Nanobody variants against an HTH LytTR-type domain-containing protein

Target, an HTH LytTR-type domain-containing protein: MRTVLKATCGKHSKEISVSQITHFVAEDKYVIAYYPDGVLVLNETLKALEAELADEFIRAHRKALVRRSLISMFKTRPDDSQAGEVLLLGTENWIPVSRSHSAQIKSAMGA

Starting nanobody, numbered sequentially rather than by an antibody scheme: QVQLVESGGGMVQPGGSLRLSCAASGFTFSILLMSWVRRAPGKGPEWVSTITKSGFMISYADSVKGRFTISRDNAKNTLYLQMNSLKPEDTALYYCTALVIEPEGSLLESPDYWGQGTQVTVSS

This is the structural model for those sequences.
């Protein structure tokens, strides 16, 4: 169970504590890990991160994992009742929530 | 080498609108994130908005939320910022930035590429 995320490029590396990560977003073959002061680009899958970090993160979308403790508000889109978004406290980010993940996001908020 | 060129700035009255563009050109690259950052007179840089390559993740600073809309056209490698309901406080030099994955596989601490900026002035 990892407490630090590390990204390596050639002989350089950067490490960020998992506790600082607010959410993960898949883009192309990369995963972008967001923290308050920046991002870390990972060559890992959301599926692998979800499995390892399930205690702290929950799947909001096939392209997004969000930190459970930061989930604050859920809303449906005004023009599409099948699409939702969740606000992560302290991030100014509304993260899309897929139809298939809306129930588990709402449950995580209520628990 | 990636070049970012902003355009669309100008002078506008309060309540007006402007649309900024940022064209990316240069070597073959993948642009993972693009952002707008502004610098008001006498102030340091202020992040405005960010959009991912797919457009899946879009975020805005509270100061512009509801008034500004970021978008991008990946076929043209062009970033846009639609700015509505402009206020004098929006007066700034607006920069385009990009996090680029080059063919050589640099994934980290690659310098974010920055444009030269385009001036937006909101005044009576």
């Amino acid at each position: 169970m990892r407490t630090v995320l590390k990204a390596t490029c050639g002989k350089h590396s950067k490490e960020i504590s998992v506790s600082q990560i607010t959410h993960f977003v898949a883009e192309d073959k990369y995963v972008i890990a967001y923290y308050p002061d920046g991002v870390l680009v990972l060559n890992e899958t959301l599926k692998a991160l979800e499995a390892e970090l399930a205690d702290e993160f929950i799947r909001a979308h096939r392209k997004a994992l969000v930190r459970r403790s930061l989930i604050s508000m859920f809303k449906t889109r005004p023009d599409d009742s099948q699409a939702g978004e969740v606000l992560l406290l302290g991030t100014e980010n509304w993260i899309p929530v897929s139809r298939s993940h809306s129930a588990q996001i709402k449950s995580a908020m209520g628990a | 080498q990636v070049q970012l060129v902003e355009s669309g700035g100008g002078m506008v009255q309060p309540g007006g609108s402007l649309r900024l563009s940022c064209a990316a050109s240069g070597f073959t690259f993948s642009i993972l994130l693009m952002s707008w950052v502004r610098r008001a007179p006498g102030k340091g840089p202020e992040w405005v908005s960010t959009i991912t390559k797919s457009g899946f993740m879009i975020s805005y600073a509270d100061s512009v939320k509801g008034r500004f809309t970021i978008s991008r056209d990946n076929a043209k490698n062009t970033l846009y910022l639609q700015m509505n309901s402009l206020k004098p406080e929006d007066t700034a030099l607006y920069y385009c930035t990009a996090l680029v994955i080059e063919p050589e596989g640099s994934l980290l601490e690659s310098p974010d590429y920055w444009g030269q900026g385009t001036q937006v002035t909101v005044s009576s």

All structures and binding effects described here were predicted by computation, and none was measured.

Mutant 1. Thr52 to Lys in CDR2 and Ser106 to Phe in CDR3 made the nanobody far less likely to bind, by the model. Thr52 had hydrogen-bonded to target Glu27, and Ser106 had rested against target Cys9. The mutant could not be placed reliably on the target. Either larger side chain may have fitted poorly, but their effects could not be separated. The starting sequence remained the working design.

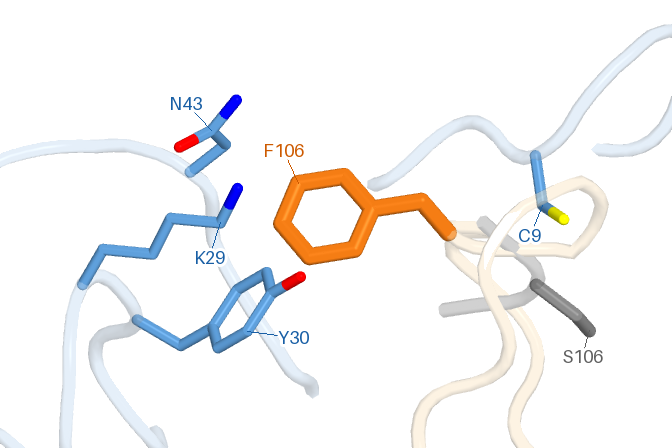
Ser106 to Phe laid onto the earlier pose, with the old side chain gray, the new one orange, and target Cys9, Lys29, Tyr30 and Asn43 blue. Here and below, any dashes link polar atoms that lie close in one sampled model; a bond that most other predictions lack is treated as absent in the text.

Mutant 2. With Ile101 to Val and Pro111 to Tyr, both in CDR3, predicted affinity rose. Val101 kept the contact with target Tyr30 and added Val41, while Tyr111 reached target Gly10 where proline had made no steady contact. Binder Leu108 left target Ser13 and gained Tyr30 and Val41, and binder Leu107 lost its contact with Tyr30. This suggested that the loop had resettled against the hydrophobic strand surface, through either replacement or both. Both entered the working design.

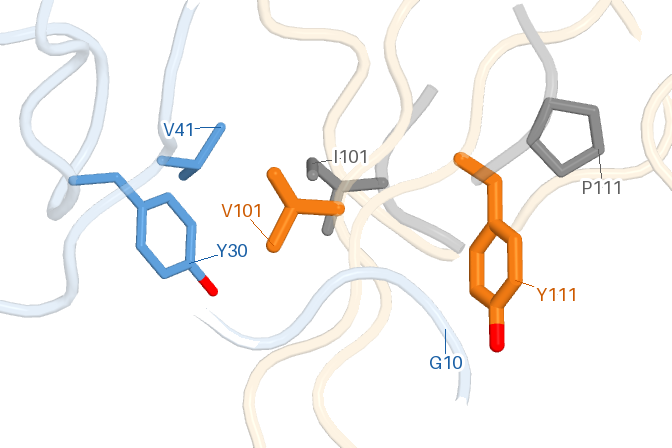
Ile101 to Val and Pro111 to Tyr, with target Gly10, Tyr30 and Val41.

Mutant 3. Leu32 to Lys and Leu33 to Ile, in CDR1, caused a large fall in predicted affinity. Leu32 had lain against target Glu27, Tyr30, Ile32 and Val41, and Leu33 against target Ile32 and Val39. No dependable pose emerged for the mutant. Burying a lysine charge in this mostly nonpolar patch was a plausible cause, although the altered branching at position 33 may have contributed. Neither was kept.

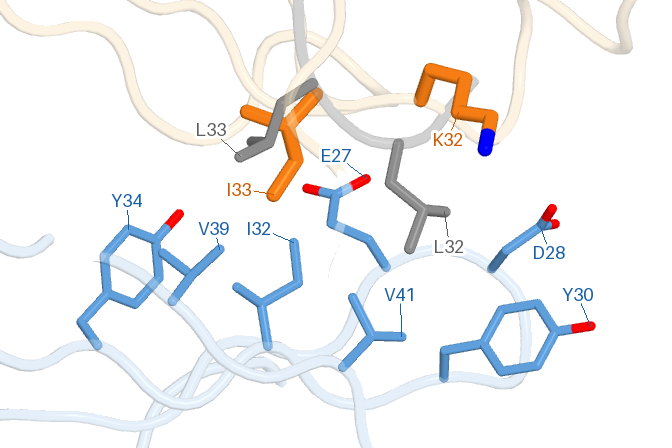
Leu32 to Lys and Leu33 to Ile laid onto the earlier pose, near target Tyr30, Ile32, Val39 and Val41.

Mutant 4. Leu108 to Ile and Glu109 to Ser, in CDR3, increased predicted affinity. Ile108 retained the contacts with target Tyr30, Val41 and Asn43 but gave up Leu42. Glu109 had only grazed target Thr8 and Gly10, whereas Ser109 hydrogen-bonded to the backbone of both and packed against Thr8. A short hydroxyl side chain probably suited this exposed stretch of backbone, though the serine was not tested alone. Both replacements were carried forward.

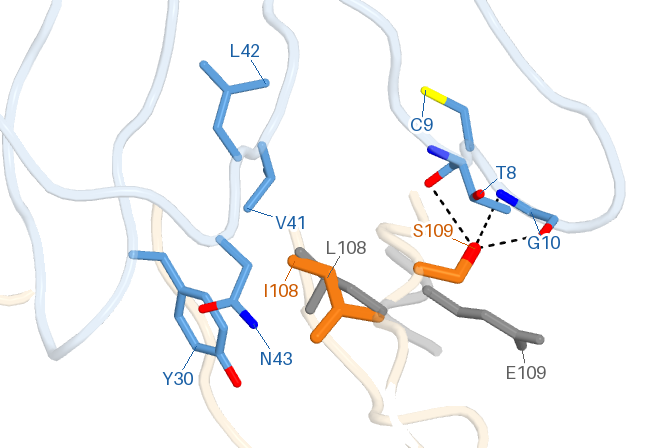
Leu108 to Ile and Glu109 to Ser, with target Thr8, Gly10, Tyr30, Val41 and Asn43.

Mutant 5. Ser30 to Gly in CDR1 left predicted affinity about the same. The serine had hydrogen-bonded to target Asp28, and glycine made no lasting contact. That bond apparently contributed little, as often happens when water can satisfy both partners equally well. The working design kept Ser30.

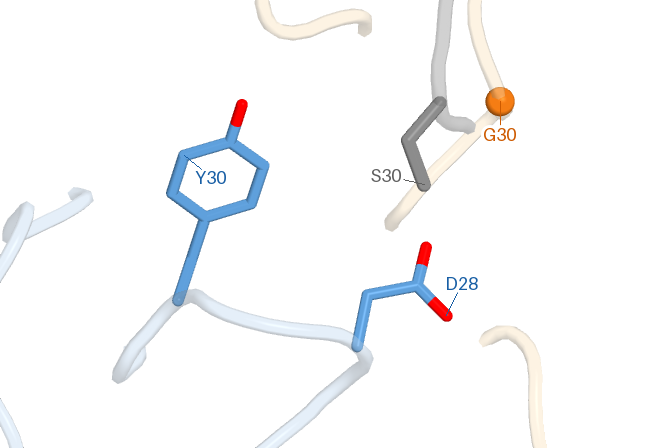
Ser30 to Gly, beside target Asp28 and Tyr30.

Mutant 6. After Phe56 to Glu in CDR2, predicted affinity fell steeply. The phenyl ring had sat among target Val25, His61, Lys63, Ala64 and Pro96, and with glutamate the model found no convincing complex. This single replacement showed how sensitive the position was. The site seemed to need nonpolar bulk, for which a carboxylate was no substitute even with target Lys63 nearby. Phe56 stayed.

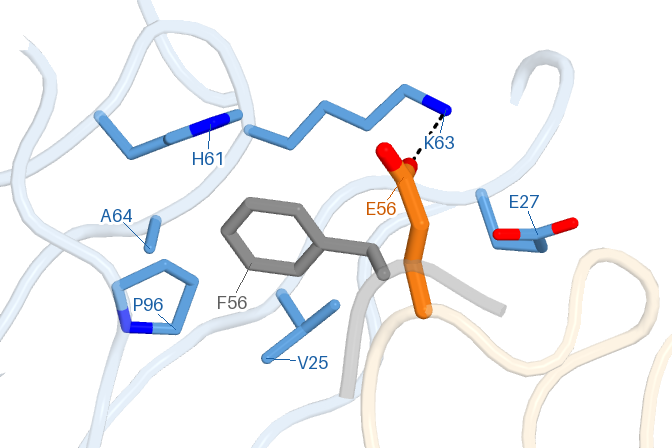
Phe56 to Glu, among target Val25, His61, Lys63, Ala64 and Pro96.

Mutant 7. Leu32 to Trp combined with Phe56 to Ile gave a nanobody much less likely to bind, by the model. Its placement was too uncertain to assign new contacts. Tryptophan may have crowded the leucine's site between target Tyr30, Ile32 and Val41, or isoleucine may have underfilled the ring's site by target His61 and Pro96. Keeping both positions hydrophobic was evidently insufficient, and the pair was dropped.

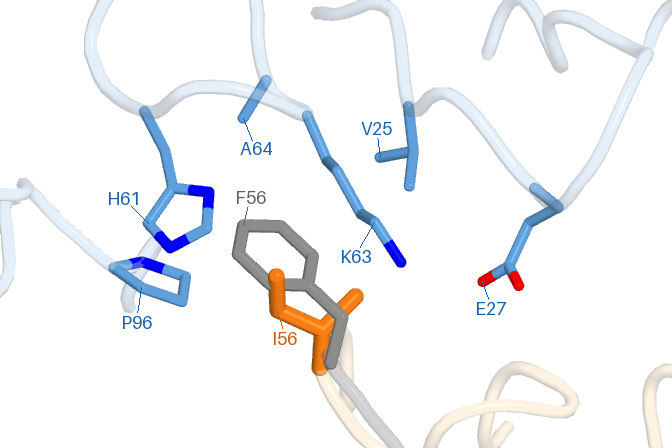
Phe56 to Ile, with target Val25, His61, Lys63, Ala64 and Pro96.

Mutant 8. Leu32 to Met in CDR1 and Ser110 to Leu in CDR3 decreased predicted affinity sharply. Met32 still touched target Glu27, Tyr30 and Ile32, but not Asp28 or Val41. Leu110 stayed against target Val41 yet lost the serine's backbone-to-backbone hydrogen bonds with Thr8 and Gly10. Binder Ser109 also let go of Thr8, while framework Lys65 gained a bond to the backbone of target Glu92. Disrupted backbone pairing and poorer CDR1 packing were both plausible causes. The working design was unchanged.

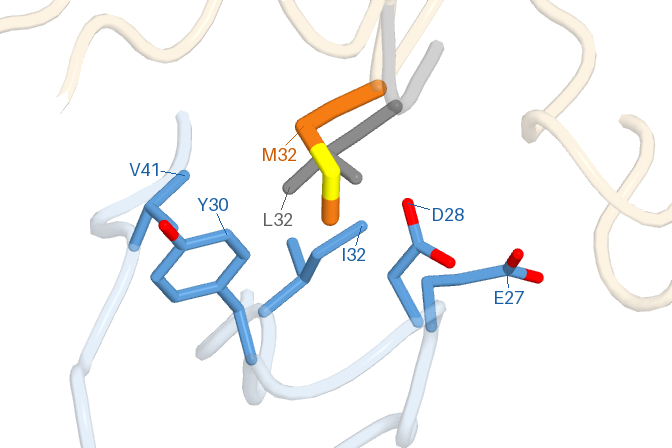
Leu32 to Met, with target Glu27, Asp28, Tyr30, Ile32 and Val41.

Mutant 9. With Phe56 to Leu and Val101 to Leu, predicted affinity fell far below that of the working design. Phe56 had occupied the site around target Val25 and Pro96, and Val101 had touched target Tyr30 and Val41. The mutant had no trustworthy pose. Leucine may have lacked the broad, flat face of the ring at 56, or been awkwardly shaped for the space at 101. Neither replacement was retained.

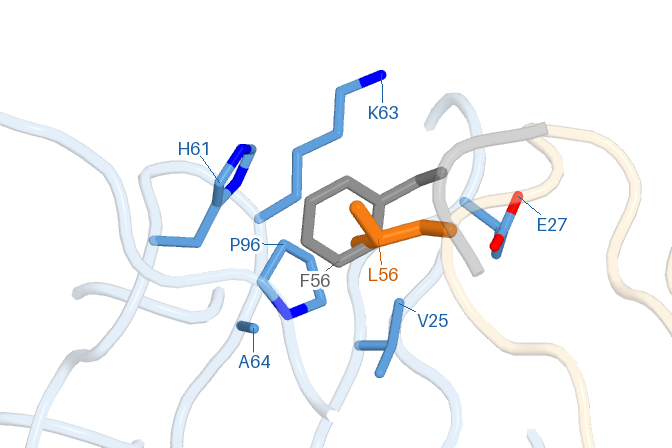
Phe56 to Leu, surrounded by target Val25, His61, Lys63, Ala64 and Pro96.

Mutant 10. Leu32 to Val and Thr52 to Asn produced a large decrease in predicted affinity. Leu32 had spanned target Glu27, Asp28, Tyr30, Ile32 and Val41, and Thr52 had bonded to Glu27. The model did not settle on a bound arrangement for the mutant. Valine may have been too short for the hydrophobic patch, and asparagine may have packed less well than threonine. Both were discarded.

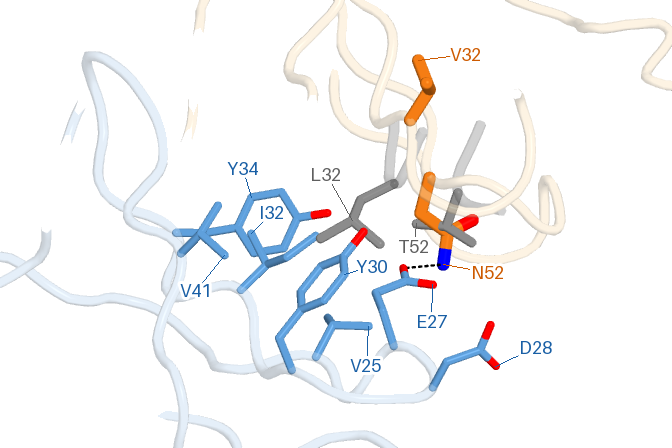
Leu32 to Val and Thr52 to Asn, with target Glu27, Asp28, Tyr30, Ile32 and Val41.

Mutant 11. Ser54 to His in CDR2 and Ser109 to Leu in CDR3 made binding less likely, by the model. His54 kept the hydrogen bonds to target Glu27 but exchanged the one to Lys63 for one to Asp28. Leu109 touched target Thr8 but had no hydroxyl for the backbone of Thr8 and Gly10. Binder Ser30 and Thr52 lost their bonds to the target, and new contacts from binder Lys53, Ser59 and Ser110 did not make up the difference. Small polar side chains seemed to fit better at one or both sites, and both serines stayed.

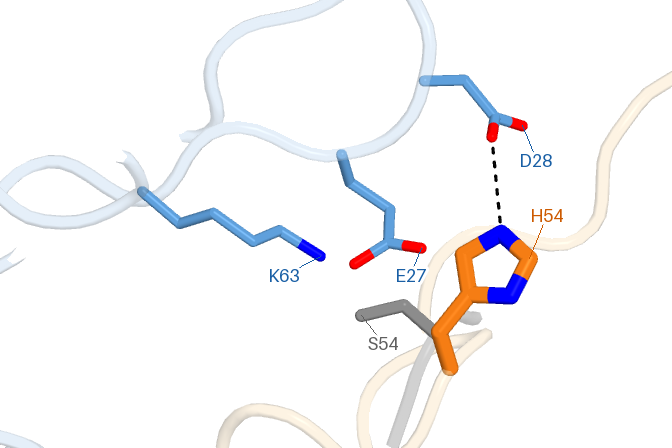
Ser54 to His, with target Glu27, Asp28 and Lys63.

Mutant 12. Met57 to Leu in CDR2 brought a rise in predicted affinity. Both side chains lay against target Asn93 and Ile95, but leucine touched Tyr34 in place of Val25. Binder Lys65, in the framework, also gained a salt bridge with target Glu92. The branched, less flexible leucine may have seated this edge of the nanobody more snugly. Leu57 joined the working design.

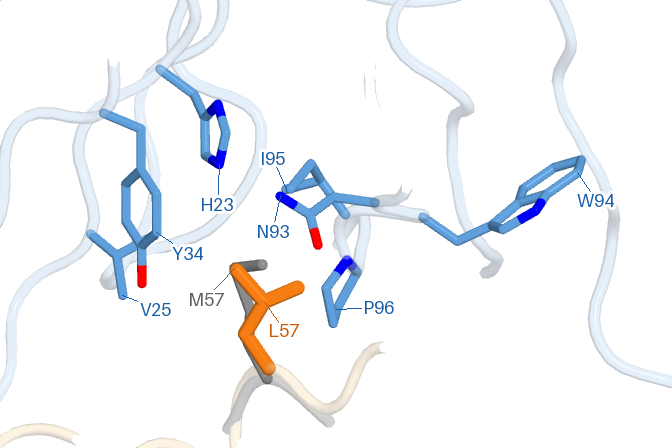
Met57 to Leu, with target Val25, Tyr34, Asn93 and Ile95.

Mutant 13. After Leu32 to Ile and Glu102 to Ile, the nanobody was about as likely to bind as before, by the model. The new isoleucine at binder position 32 held target Ile32 and Val41 while losing Glu27, Asp28 and Tyr30. Position 102 in CDR3 made no steady contact in either form. Binder Ile108 gained target Leu42, and binder Leu99 lost target Val41. Packing against target Ile32 and Val41 thus appeared to be the main job of position 32. The pair was not adopted.

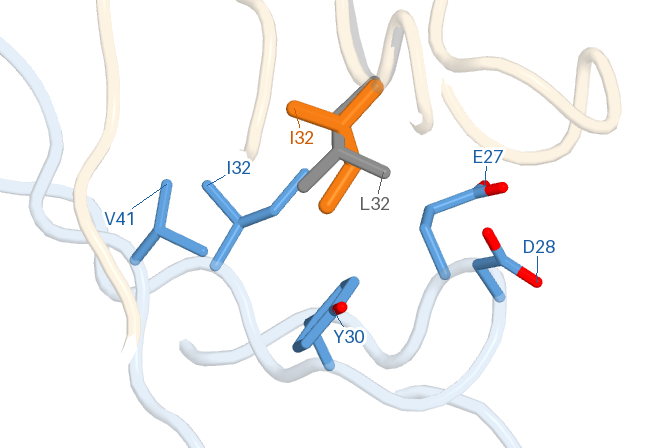
Binder Leu32 to Ile, with target Glu27, Asp28, Tyr30, Ile32 and Val41.

Mutant 14. With Thr52 to Leu, predicted affinity held roughly steady. Leucine lay against target Glu27 without threonine's hydrogen bond, and the backbone of binder Lys53 gained a bond to that glutamate. Binder Leu32 lost target Tyr30, and binder Leu33 lost target Ile32 and Val39. The threonine hydroxyl seemed dispensable, perhaps because the backbone bond stood in for it. The contacts did not explain why the lost CDR1 packing cost so little. Thr52 was retained.

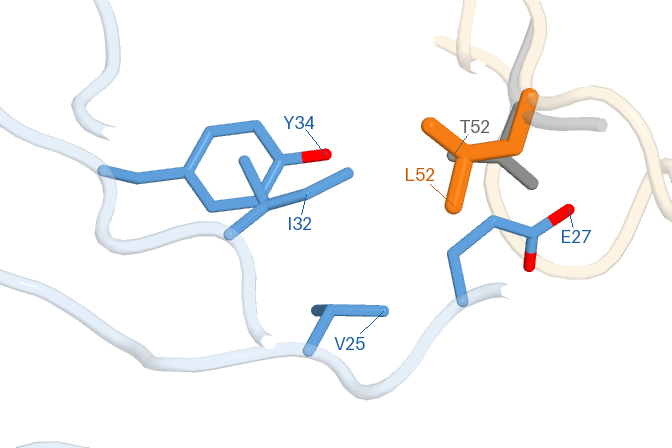
Thr52 to Leu, near target Val25, Glu27, Ile32 and Tyr34.

Mutant 15. Leu57 to Glu and Ser110 to Arg decreased predicted affinity. Glu57 hydrogen-bonded to target His23 and Tyr34 and still touched Ile95, but left Asn93. Arg110 kept the backbone bond with target Gly10 and reached Cys9 and the backbone of Val39, while losing Thr8 and Val41. Next to it, binder Ser109 lost its bonds to Thr8 and Gly10. The new polar contacts probably failed to repay the disturbed CDR3 pairing or the cost of partly burying a charge. Neither replacement went forward.

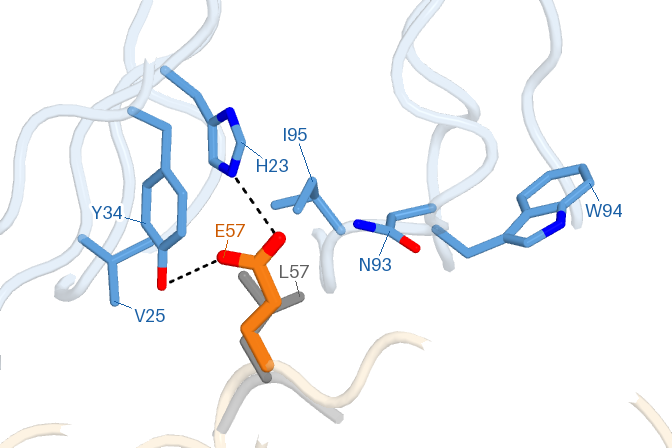
Leu57 to Glu, with target His23, Tyr34, Asn93 and Ile95.

Mutant 16. Leu99 to Ile in CDR3 made no appreciable difference to predicted affinity. Leucine had packed against target Val41, whereas isoleucine only brushed Val39 and Val41. This contact looked secondary, possibly because several other binder residues also covered Val41. The working design kept Leu99.

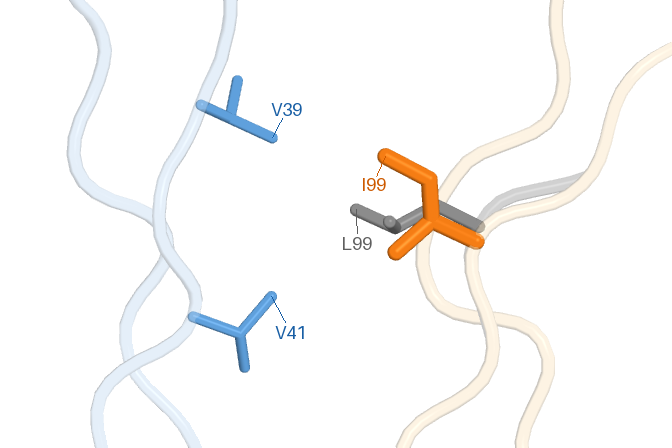
Leu99 to Ile, beside target Val39 and Val41.

Mutant 17. Ser54 to Ala and Ser109 to Glu left the nanobody far less likely to bind, by the model. Ala54 preserved the backbone bond to target Glu27 but lost the side-chain bonds to Glu27 and Lys63. Glu109 merely skimmed target Gly10, without the serine's hydrogen bonds. Binder Thr52 also lost Glu27, and binder Ser110 lost its pairing with target Thr8, although binder Lys53 gained contact with Glu27. Removing hydroxyls from two separate polar networks likely explained the decline, in unknown proportions. Both replacements were rejected.

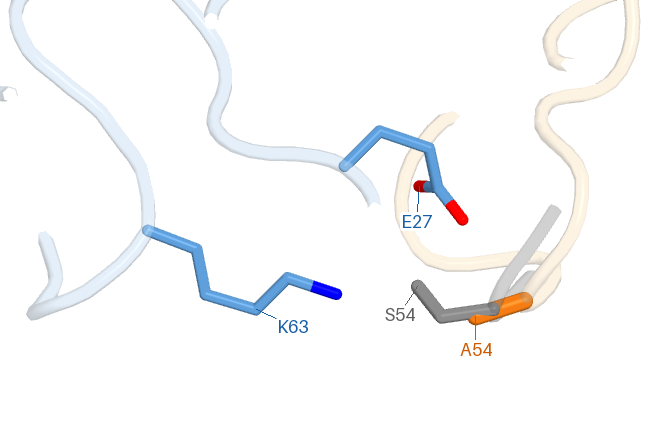
Ser54 to Ala, with target Glu27 and Lys63.

The best design of the series was mutant 12, which carried Met57 to Leu, Ile101 to Val, Leu108 to Ile, Glu109 to Ser and Pro111 to Tyr. Its predicted affinity was far above that of the start, and its interface was modelled with confidence.

Final sequence: QVQLVESGGGMVQPGGSLRLSCAASGFTFSILLMSWVRRAPGKGPEWVSTITKSGFLISYADSVKGRFTISRDNAKNTLYLQMNSLKPEDTALYYCTALVVEPEGSLISSYDYWGQGTQVTVSS

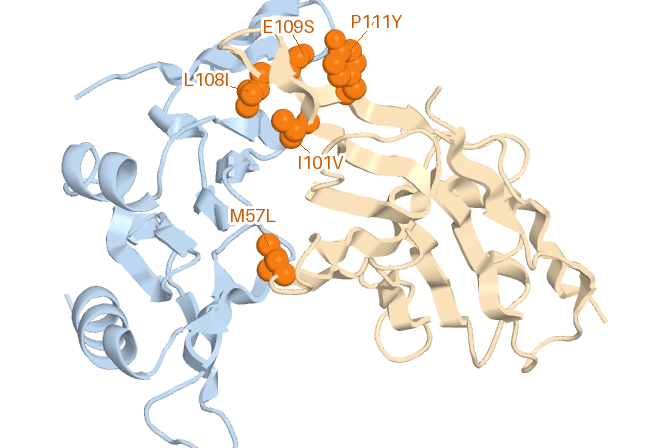
The whole final complex, with the target pale blue, the binder pale orange and the side chains that differ from the start as orange spheres.

On this target, the predictions favored closely fitted hydrophobic side chains on two surfaces. One took binder Phe56 among target Val25, His61, Lys63, Ala64 and Pro96, with binder Leu57 alongside on target Tyr34, Asn93 and Ile95. The other, formed by target Tyr30, Ile32, Val39 and Val41, took aliphatic binder residues: Leu or Ile at 32, with Leu33, Val101 and Ile108.

Around these, the predictions favored small polar residues. Binder Ser54 bridged target Glu27 and Lys63, while binder Ser109 and Ser110 bonded to the target backbone at Thr8 and Gly10, with Tyr111 beside them. Binder positions 30, 99 and 102 tolerated the replacements tried, and position 52 accepted Leu as well as Thr.

The clearest thing to avoid, by the model, was Glu in place of Phe56. Paired replacements, which could not assign individual blame, also argued against Ile or Leu at 56, Lys, Trp, Met or Val at 32, Lys or Asn at 52, Glu at 57, and giving up the serines at 54, 109 and 110.